# Editing a minibinder against a Bacillus zinc-finger domain-containing protein

Target, from a Bacillus zinc-finger domain-containing protein: MNAKETRIRIINIQEQHCRGCEYLFGSYQHCINTCEQGKEVYQLGKSLSREENTRKKNAEWKWDQLCEETIQLRNTGMSLVEIAKRLKCRASSLRDHLKKRGLYE

Starting binder, 73 residues: NSPAELEREFKRILRLARRKTRELMKEHGGDVRELKRRIRQWLDDIGAPSEGLGPLPFRLAVMVEEAVRRANQ

A model of the two together, with the target as the first chain:
């Protein structure tokens, strides 16, 4: 089952069962350990969380590469705006990712 | 995290989310879609443990819906 199908199944269970459930804002342990519908939602959600974490790691890897390229281009005298245009990204995004890595002037 | 620690953290986050929802309604009114977007962003910002608290987004979405519904009564 792919991520789209997984999300649809979670939505259906939550809208059909969990929305009206007396435990919705009650014991969390009941929902993940006792309720059969809750256990299924919990397990399906864990599989999505693993996939989202992989996407986040891939996005960070891409920004690691862009930041490394930025340092190289900055050493040739290019401004951040010129670098962002060349790398086809927003200058504000590039600045934020440089700051996150301790590479911003 | 022990089961008891997760239960306490879950309840704490729900209390904080109720307060945050009221704050967001003062800023953004009863726009349910915008409120859901902002409460989800808030949940990500506070760094809630991803393990064991996975069903929180739905609960916060329902909490926003209920808060807007009560405000319109």
């Amino acid at each position: 089952m792919n991520a789209k199908e997984t999300r649809i199944r979670i939505i259906n269970i939550q809208e059909q069962h969990c929305r009206g459930c007396e435990y919705l804002f009650g014991s969390y342990q009941h929902c993940i350990n006792t309720c059969e519908q809750g256990k299924e939602v919990y397990q399906l959600g864990k599989s999505l969380s693993r996939e989202e974490n992989t996407r986040k790691k891939n996005a960070e890897w891409k920004w690691d590469q862009l930041c490394e390229e930025t340092i190289q281009l900055r050493n040739t005298g290019m401004s951040l705006v010129e670098i962002a245009k060349r790398l086809k990204c927003r200058a504000s995004s590039l600045r934020d990712h440089l700051k996150k890595r301790g590479l911003y002037e | 995290n022990s089961p008891a620690e997760l239960e306490r953290e879950f309840k704490r986050i729900l209390r904080l989310a109720r307060r945050k929802t009221r704050e967001l309604m003062k800023e953004h009114g009863g726009d349910v879609r915008e409120l859901k977007r902002r409460i989800r962003q808030w949940l990500d910002d506070i760094g809630a443990p991803s393990e064991g608290l996975g069903p929180l987004p739905f609960r916060l979405a329902v909490m926003v819906e209920e808060a807007v519904r009560r405000a319109n009564q």

The site centres on a target loop carrying Leu24 and Phe25, flanked by Gln14 and Arg19 on one side and Tyr28 and Gln29 on the other. The binder meets it with its first and third helices. Every structure here is computed, and every effect reflects a model's assessment of the predicted interface rather than a measurement.

All edits are to the binder. Each trial builds on and is compared with the current lead, initially the starting design.

## 1. Arg59Thr

Problem: Does predicted binding go down after Arg59Thr?

Solution: No, it stays level, and the edit is not kept. In helix 3, threonine preserves arginine's packing and backbone hydrogen bond with target Leu24 and also reaches target Phe25. The long, charged side chain therefore seems dispensable.

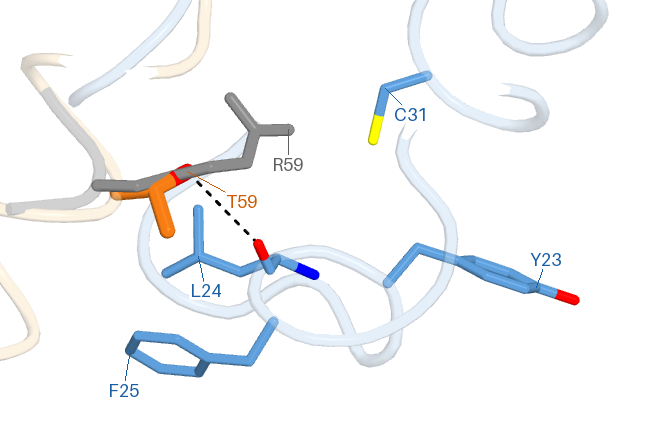
Arg59Thr, with the old side chain gray, the new one orange, and target Tyr23, Leu24, Phe25 and Cys31 blue. Only one of the repeated predictions is pictured each time, with dashes for its possible hydrogen bonds; the text counts only contacts that most of the models share.

## 2. Arg59Leu/Glu66Ile

Problem: Does Arg59Leu/Glu66Ile weaken the interaction?

Solution: Yes, the predicted interaction weakens greatly. Binder Arg59 had hydrogen-bonded to the target's Leu24 backbone, which a leucine side chain cannot do, while binder Glu66 only grazed target Phe25. Losing that bond may matter, but the variant cannot be placed reliably and neither edit is isolated.

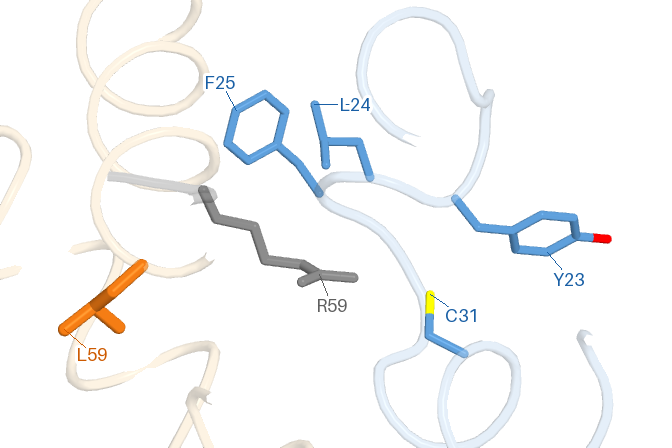
Arg59Leu beside target Leu24 and Phe25.

## 3. Glu65Asn

Problem: Is the binder worse than the current lead after Glu65Asn?

Solution: Yes, it is predicted to bind far worse. Glu65, in binder helix 3, forms a salt bridge with target Arg19. With the shorter, neutral asparagine, no dependable binding arrangement emerges, suggesting that this charge pair anchors the helix.

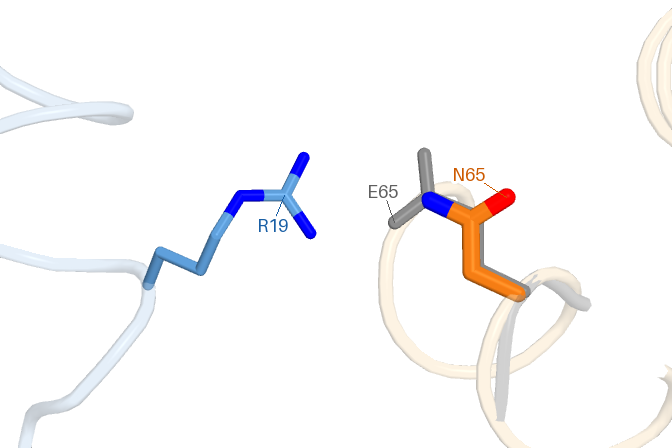
Glu65Asn beside target Arg19.

## 4. Arg18Leu/Val62Ile

Problem: If the Arg18Leu/Val62Ile variant were made, would it lose grip?

Solution: Yes, its grip is expected to loosen sharply. In the current lead, Arg18 of helix 1 skims target Phe25, and Val62 of helix 3 rests against target Leu24 and Phe25. Isoleucine might crowd that loop, but the variant's placement is too uncertain to blame either edit.

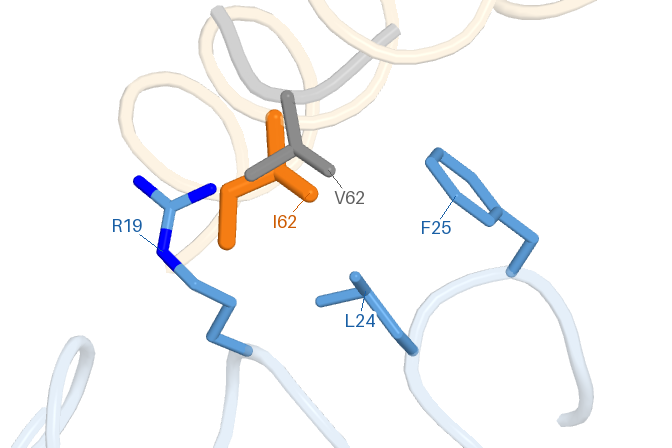
Val62Ile beside target Arg19, Leu24 and Phe25.

## 5. Pro55Phe

Problem: How does Pro55Phe affect recognition of the target?

Solution: Predicted recognition improves greatly, and this becomes the current lead. Proline, early in helix 3, touched only target Tyr28. Phenylalanine keeps that contact and reaches target Cys31, Ile32, Gly38, Val41 and Tyr42, apparently filling a largely hydrophobic pocket between helices.

Elsewhere, binder Leu6 now meets target Tyr28. Binder Gly54 gains a backbone hydrogen bond to target Gln14, while binder Gly52 loses one to target Tyr28.

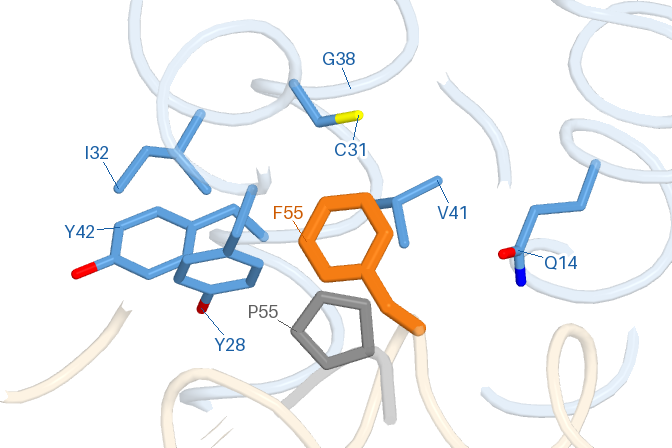
Pro55Phe among target Tyr28, Cys31, Ile32, Gly38, Val41 and Tyr42.

## 6. Phe58Lys

Problem: Does Phe58Lys weaken or strengthen the grip?

Solution: It weakens the modelled grip severely. The binder's Phe58 ring lies across target Gln14, Glu15, Cys18, Arg19 and Leu24. Lysine yields no trustworthy pose, plausibly because it removes a broad nonpolar surface and brings positive charge near that arginine.

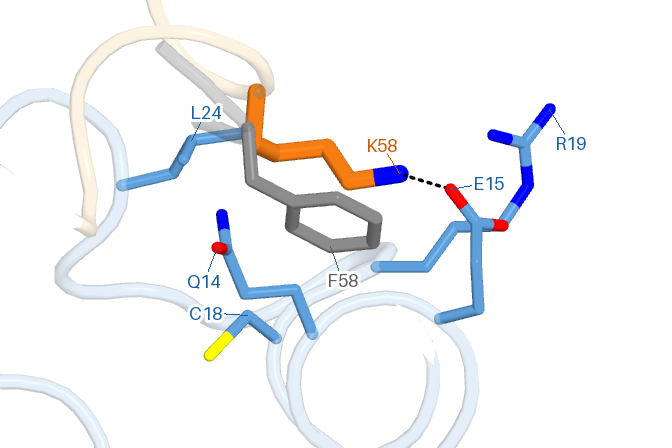
Phe58Lys among target Gln14, Glu15, Cys18, Arg19 and Leu24.

## 7. Pro3Val/Gly54Lys

Problem: Does binding go down after Pro3Val/Gly54Lys?

Solution: Yes, predicted binding falls steeply. In helix 1, valine touches target Gln29 but lacks proline's backbone hydrogen bond to it. Lysine trades glycine's backbone bond to target Gln14 for contact with target Gly45 and a hydrogen bond to target Ser49. Either lost bond could contribute.

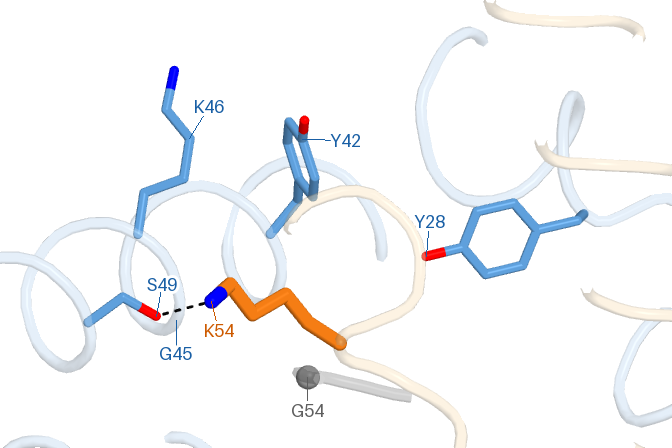
Gly54Lys beside target Tyr42, Gly45, Lys46 and Ser49.

## 8. Glu51Tyr/Val62Leu

Problem: Does Glu51Tyr/Val62Leu weaken the interaction?

Solution: Yes, the computed interaction weakens. Tyrosine packs against target Tyr28 instead of Tyr42, and binder Leu6 loses its Tyr28 contact. At position 62, leucine still meets target Leu24 but exchanges Phe25 for Arg19. It may fit the loop less well than valine, though it is not tested alone.

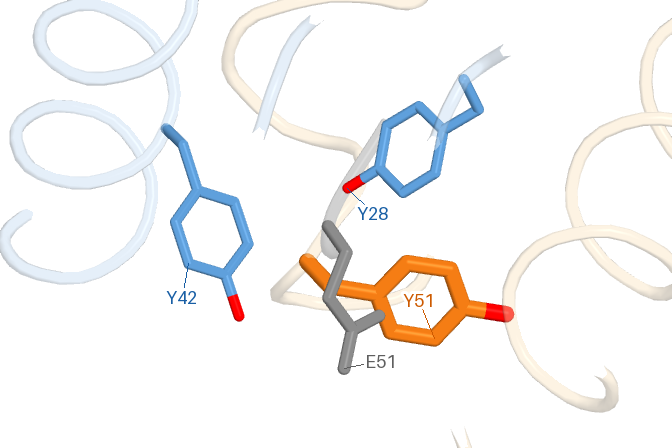
Glu51Tyr beside target Tyr28 and Tyr42.

## 9. Glu51Phe

Problem: Is the binder worse than the current lead after Glu51Phe?

Solution: No, it is predicted to bind about the same, and the edit is not kept. Like tyrosine, phenylalanine switches its packing from target Tyr42 to Tyr28 and retains the backbone hydrogen bond to Tyr28. Since a ring is tolerated here, Val62Leu looks the likelier liability in trial 8.

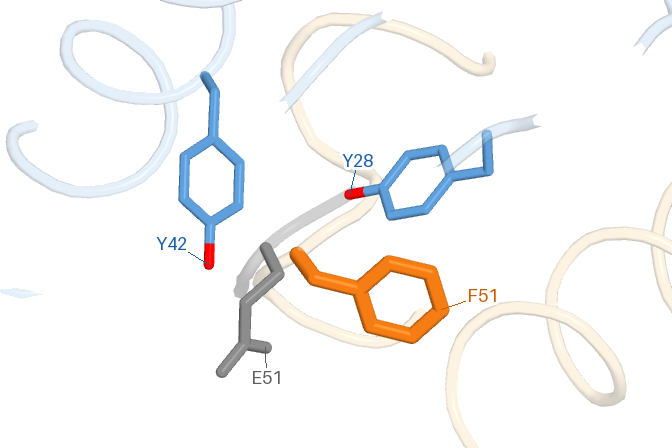
Glu51Phe beside target Tyr28 and Tyr42.

## 10. Ser50Lys

Problem: Would a Ser50Lys variant lose grip?

Solution: No, its expected grip stays the same, so the current lead stands. Serine, near the start of helix 3, only brushes target Gly45, Lys46 and Ser49. Lysine is similarly peripheral, apparently leaving little to gain or lose.

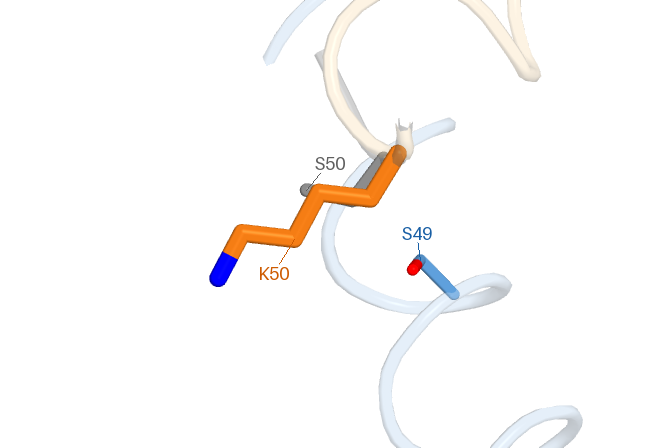
Ser50Lys beside target Ser49.

## 11. Phe55Met/Arg59Phe

Problem: What does Phe55Met/Arg59Phe do to recognition?

Solution: Predicted recognition suffers badly. The slimmer methionine keeps target Tyr28, Cys31 and Val41 but loses Ile32, Gly38 and Tyr42. Binder Phe59 touches target Leu24, Phe25 and Tyr28 but cannot supply arginine's hydrogen bond. Both the emptier pocket and the missing bond may count.

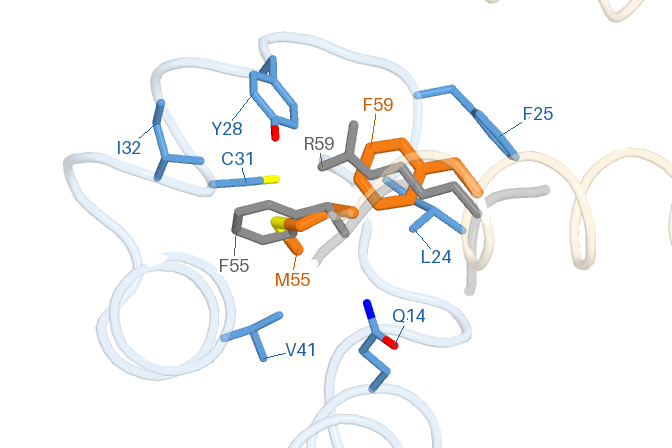
Phe55Met/Arg59Phe among target Leu24, Phe25, Tyr28, Cys31, Ile32 and Val41.

## 12. Glu51Arg/Phe58Ile

Problem: Does Glu51Arg/Phe58Ile weaken or strengthen the grip?

Solution: It weakens the predicted grip. Arginine gives up glutamate's contacts with target Tyr28 and Tyr42, and isoleucine, smaller than phenylalanine, no longer reaches target Glu15 or Cys18. The binder shifts, and its Glu7 loses hydrogen bonds to the target's Tyr28 and Gln29 backbone. The two edits' effects cannot be separated.

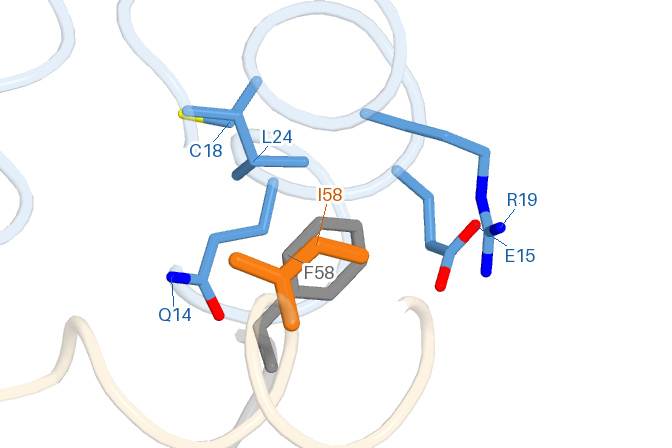
Phe58Ile among target Gln14, Glu15, Cys18, Arg19 and Leu24.

## 13. Gly54Tyr/Val62Ile

Problem: Does binding go down after Gly54Tyr/Val62Ile?

Solution: Yes, modelled binding drops. Tyrosine lies against target Tyr42, Gly45 and Lys46, but glycine's backbone bond to target Gln14 disappears. Isoleucine keeps valine's contacts and adds target Arg19. Extra bulk at one or both positions may disturb how helix 3 sits, despite the added contacts.

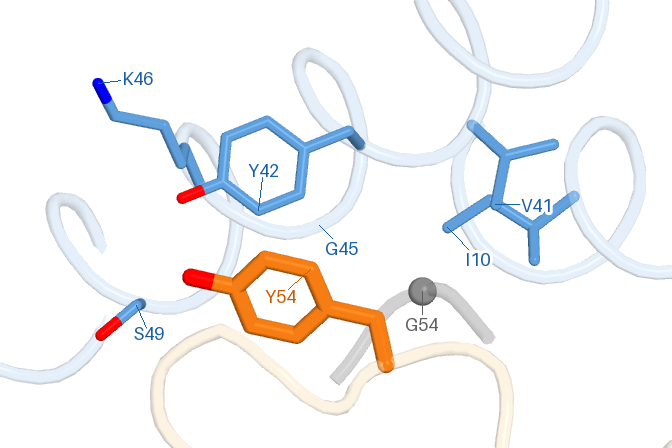
Gly54Tyr beside target Tyr42, Gly45 and Lys46.

## 14. Ser50Gln

Problem: Does Ser50Gln weaken the interaction?

Solution: No, the predicted interaction is essentially unaffected, and the edit is not kept. Glutamine reaches further than serine, resting on target Ser49 and hydrogen-bonding to target Asn53. Such a bond at the rim may merely replace one with water.

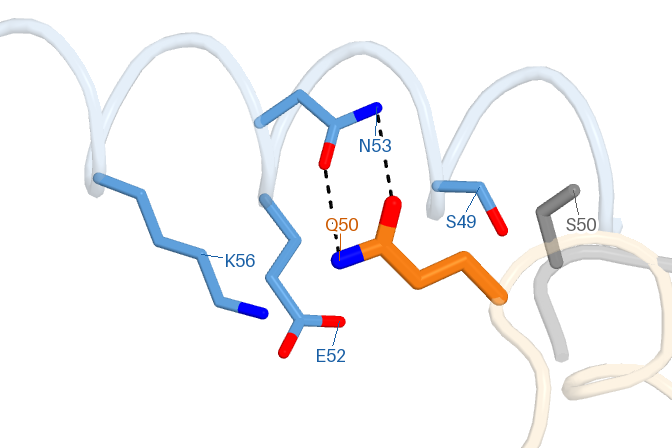
Ser50Gln beside target Ser49, Glu52, Asn53 and Lys56.

## 15. Glu7Asp/Ser50Lys

Problem: Is the binder worse after Glu7Asp/Ser50Lys?

Solution: No, computed binding is about the same, and the current lead stands. In helix 1, the shorter aspartate keeps the hydrogen bond to the target's Tyr28 backbone but loses the one to Gln29, along with packing against target Ser27 and Tyr28. Lysine again hardly engages. The surviving bond may be enough.

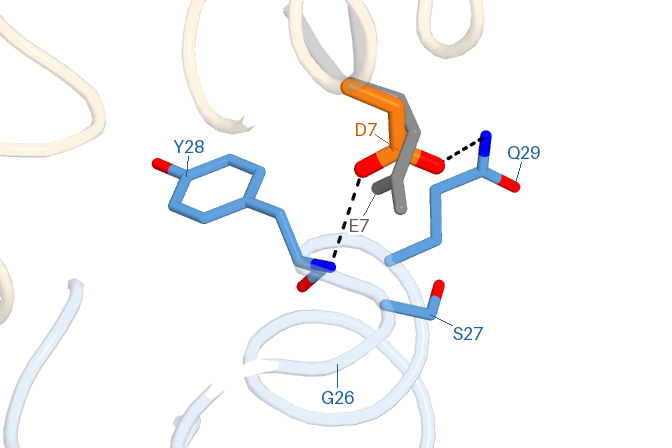
Glu7Asp beside target Gly26, Ser27, Tyr28 and Gln29.

## 16. Glu66Asn

Problem: Would a Glu66Asn variant lose grip?

Solution: No, its predicted grip is unchanged, and the edit is not kept. Both side chains merely graze target Phe25. The same substitution was costly at binder Glu65, probably because that glutamate has a salt-bridge partner on the target.

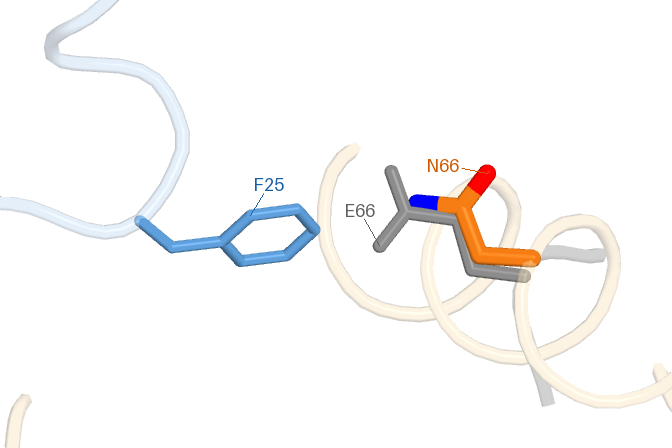
Glu66Asn beside target Phe25.

## 17. Arg59Pro

Problem: How does Arg59Pro affect recognition?

Solution: Predicted recognition suffers. Proline touches target Leu24 and Phe25 but loses the hydrogen bond to the Leu24 backbone, and it may strain helix 3. The binder shifts, its Phe55 loses touch with target Gly38, and the backbone bond to target Gln14 passes from binder Gly54 to Phe55.

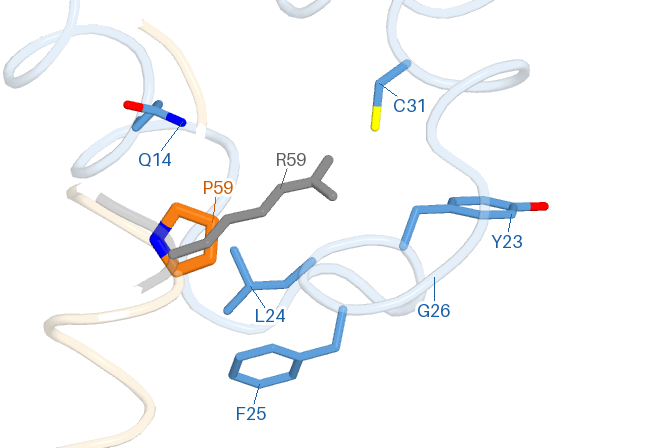
Arg59Pro beside target Gln14, Leu24 and Phe25.

## 18. Ser50Ala/Gly52Phe

Problem: Does Ser50Ala/Gly52Phe weaken or strengthen the grip?

Solution: It strengthens the predicted grip, and both edits are kept. Phenylalanine settles against target Tyr28, which glycine scarcely reached, while alanine stays peripheral. Binder Leu53 gains contact with target Leu48 and binder Glu7 hydrogen-bonds to target Ser27, although binder Phe55 loses target Cys31. The new aromatic packing is a plausible explanation, but neither edit is tested alone.

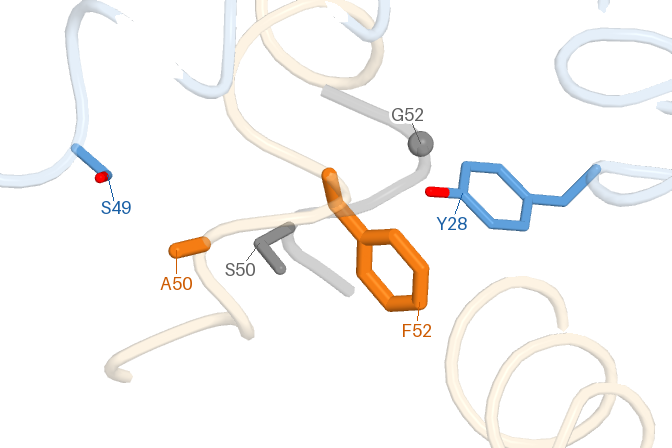
Ser50Ala/Gly52Phe beside target Tyr28 and Ser49.

## The final design

The best design overall carries Ser50Ala/Gly52Phe/Pro55Phe. Its interface is modelled with confidence, and it is predicted to bind far better than the start.

Final binder: NSPAELEREFKRILRLARRKTRELMKEHGGDVRELKRRIRQWLDDIGAPAEFLGFLPFRLAVMVEEAVRRANQ

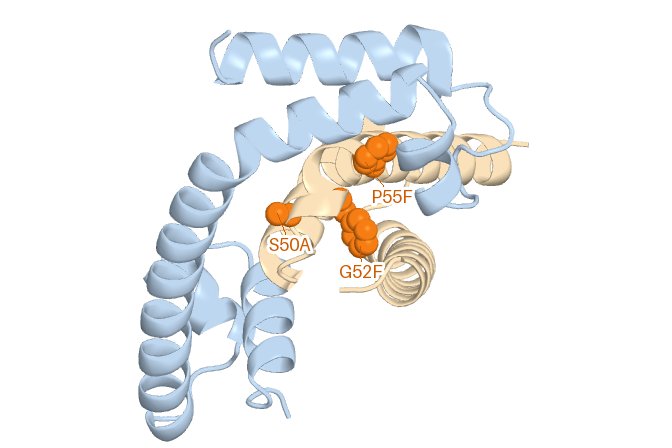
The final complex, with the target pale blue, the binder pale orange and the side chains changed from the start as orange spheres.

## What does this target want from a binder?

The predictions favor aromatic packing from helix 3: binder Phe55 in the pocket lined by target Tyr28, Ile32, Val41 and Tyr42, and binder Phe58 across target Gln14, Cys18, Arg19 and Leu24. They also favor binder Phe52 against target Tyr28, tested only alongside Ala50.

Among polar contacts, they favor a glutamate at binder position 65 opposite target Arg19, and a side chain at 59, arginine or threonine, that hydrogen-bonds to the target's Leu24 backbone. Binder position 7 accepts either acidic residue, 51 accepts phenylalanine, and 50 and 66 tolerate polar replacements.

They disfavor lysine at binder position 58, proline at 59 and asparagine at 65. Binder Gly54 and Val62 also seem best left small: every variant enlarging either has weaker predicted binding, though each carries a second edit.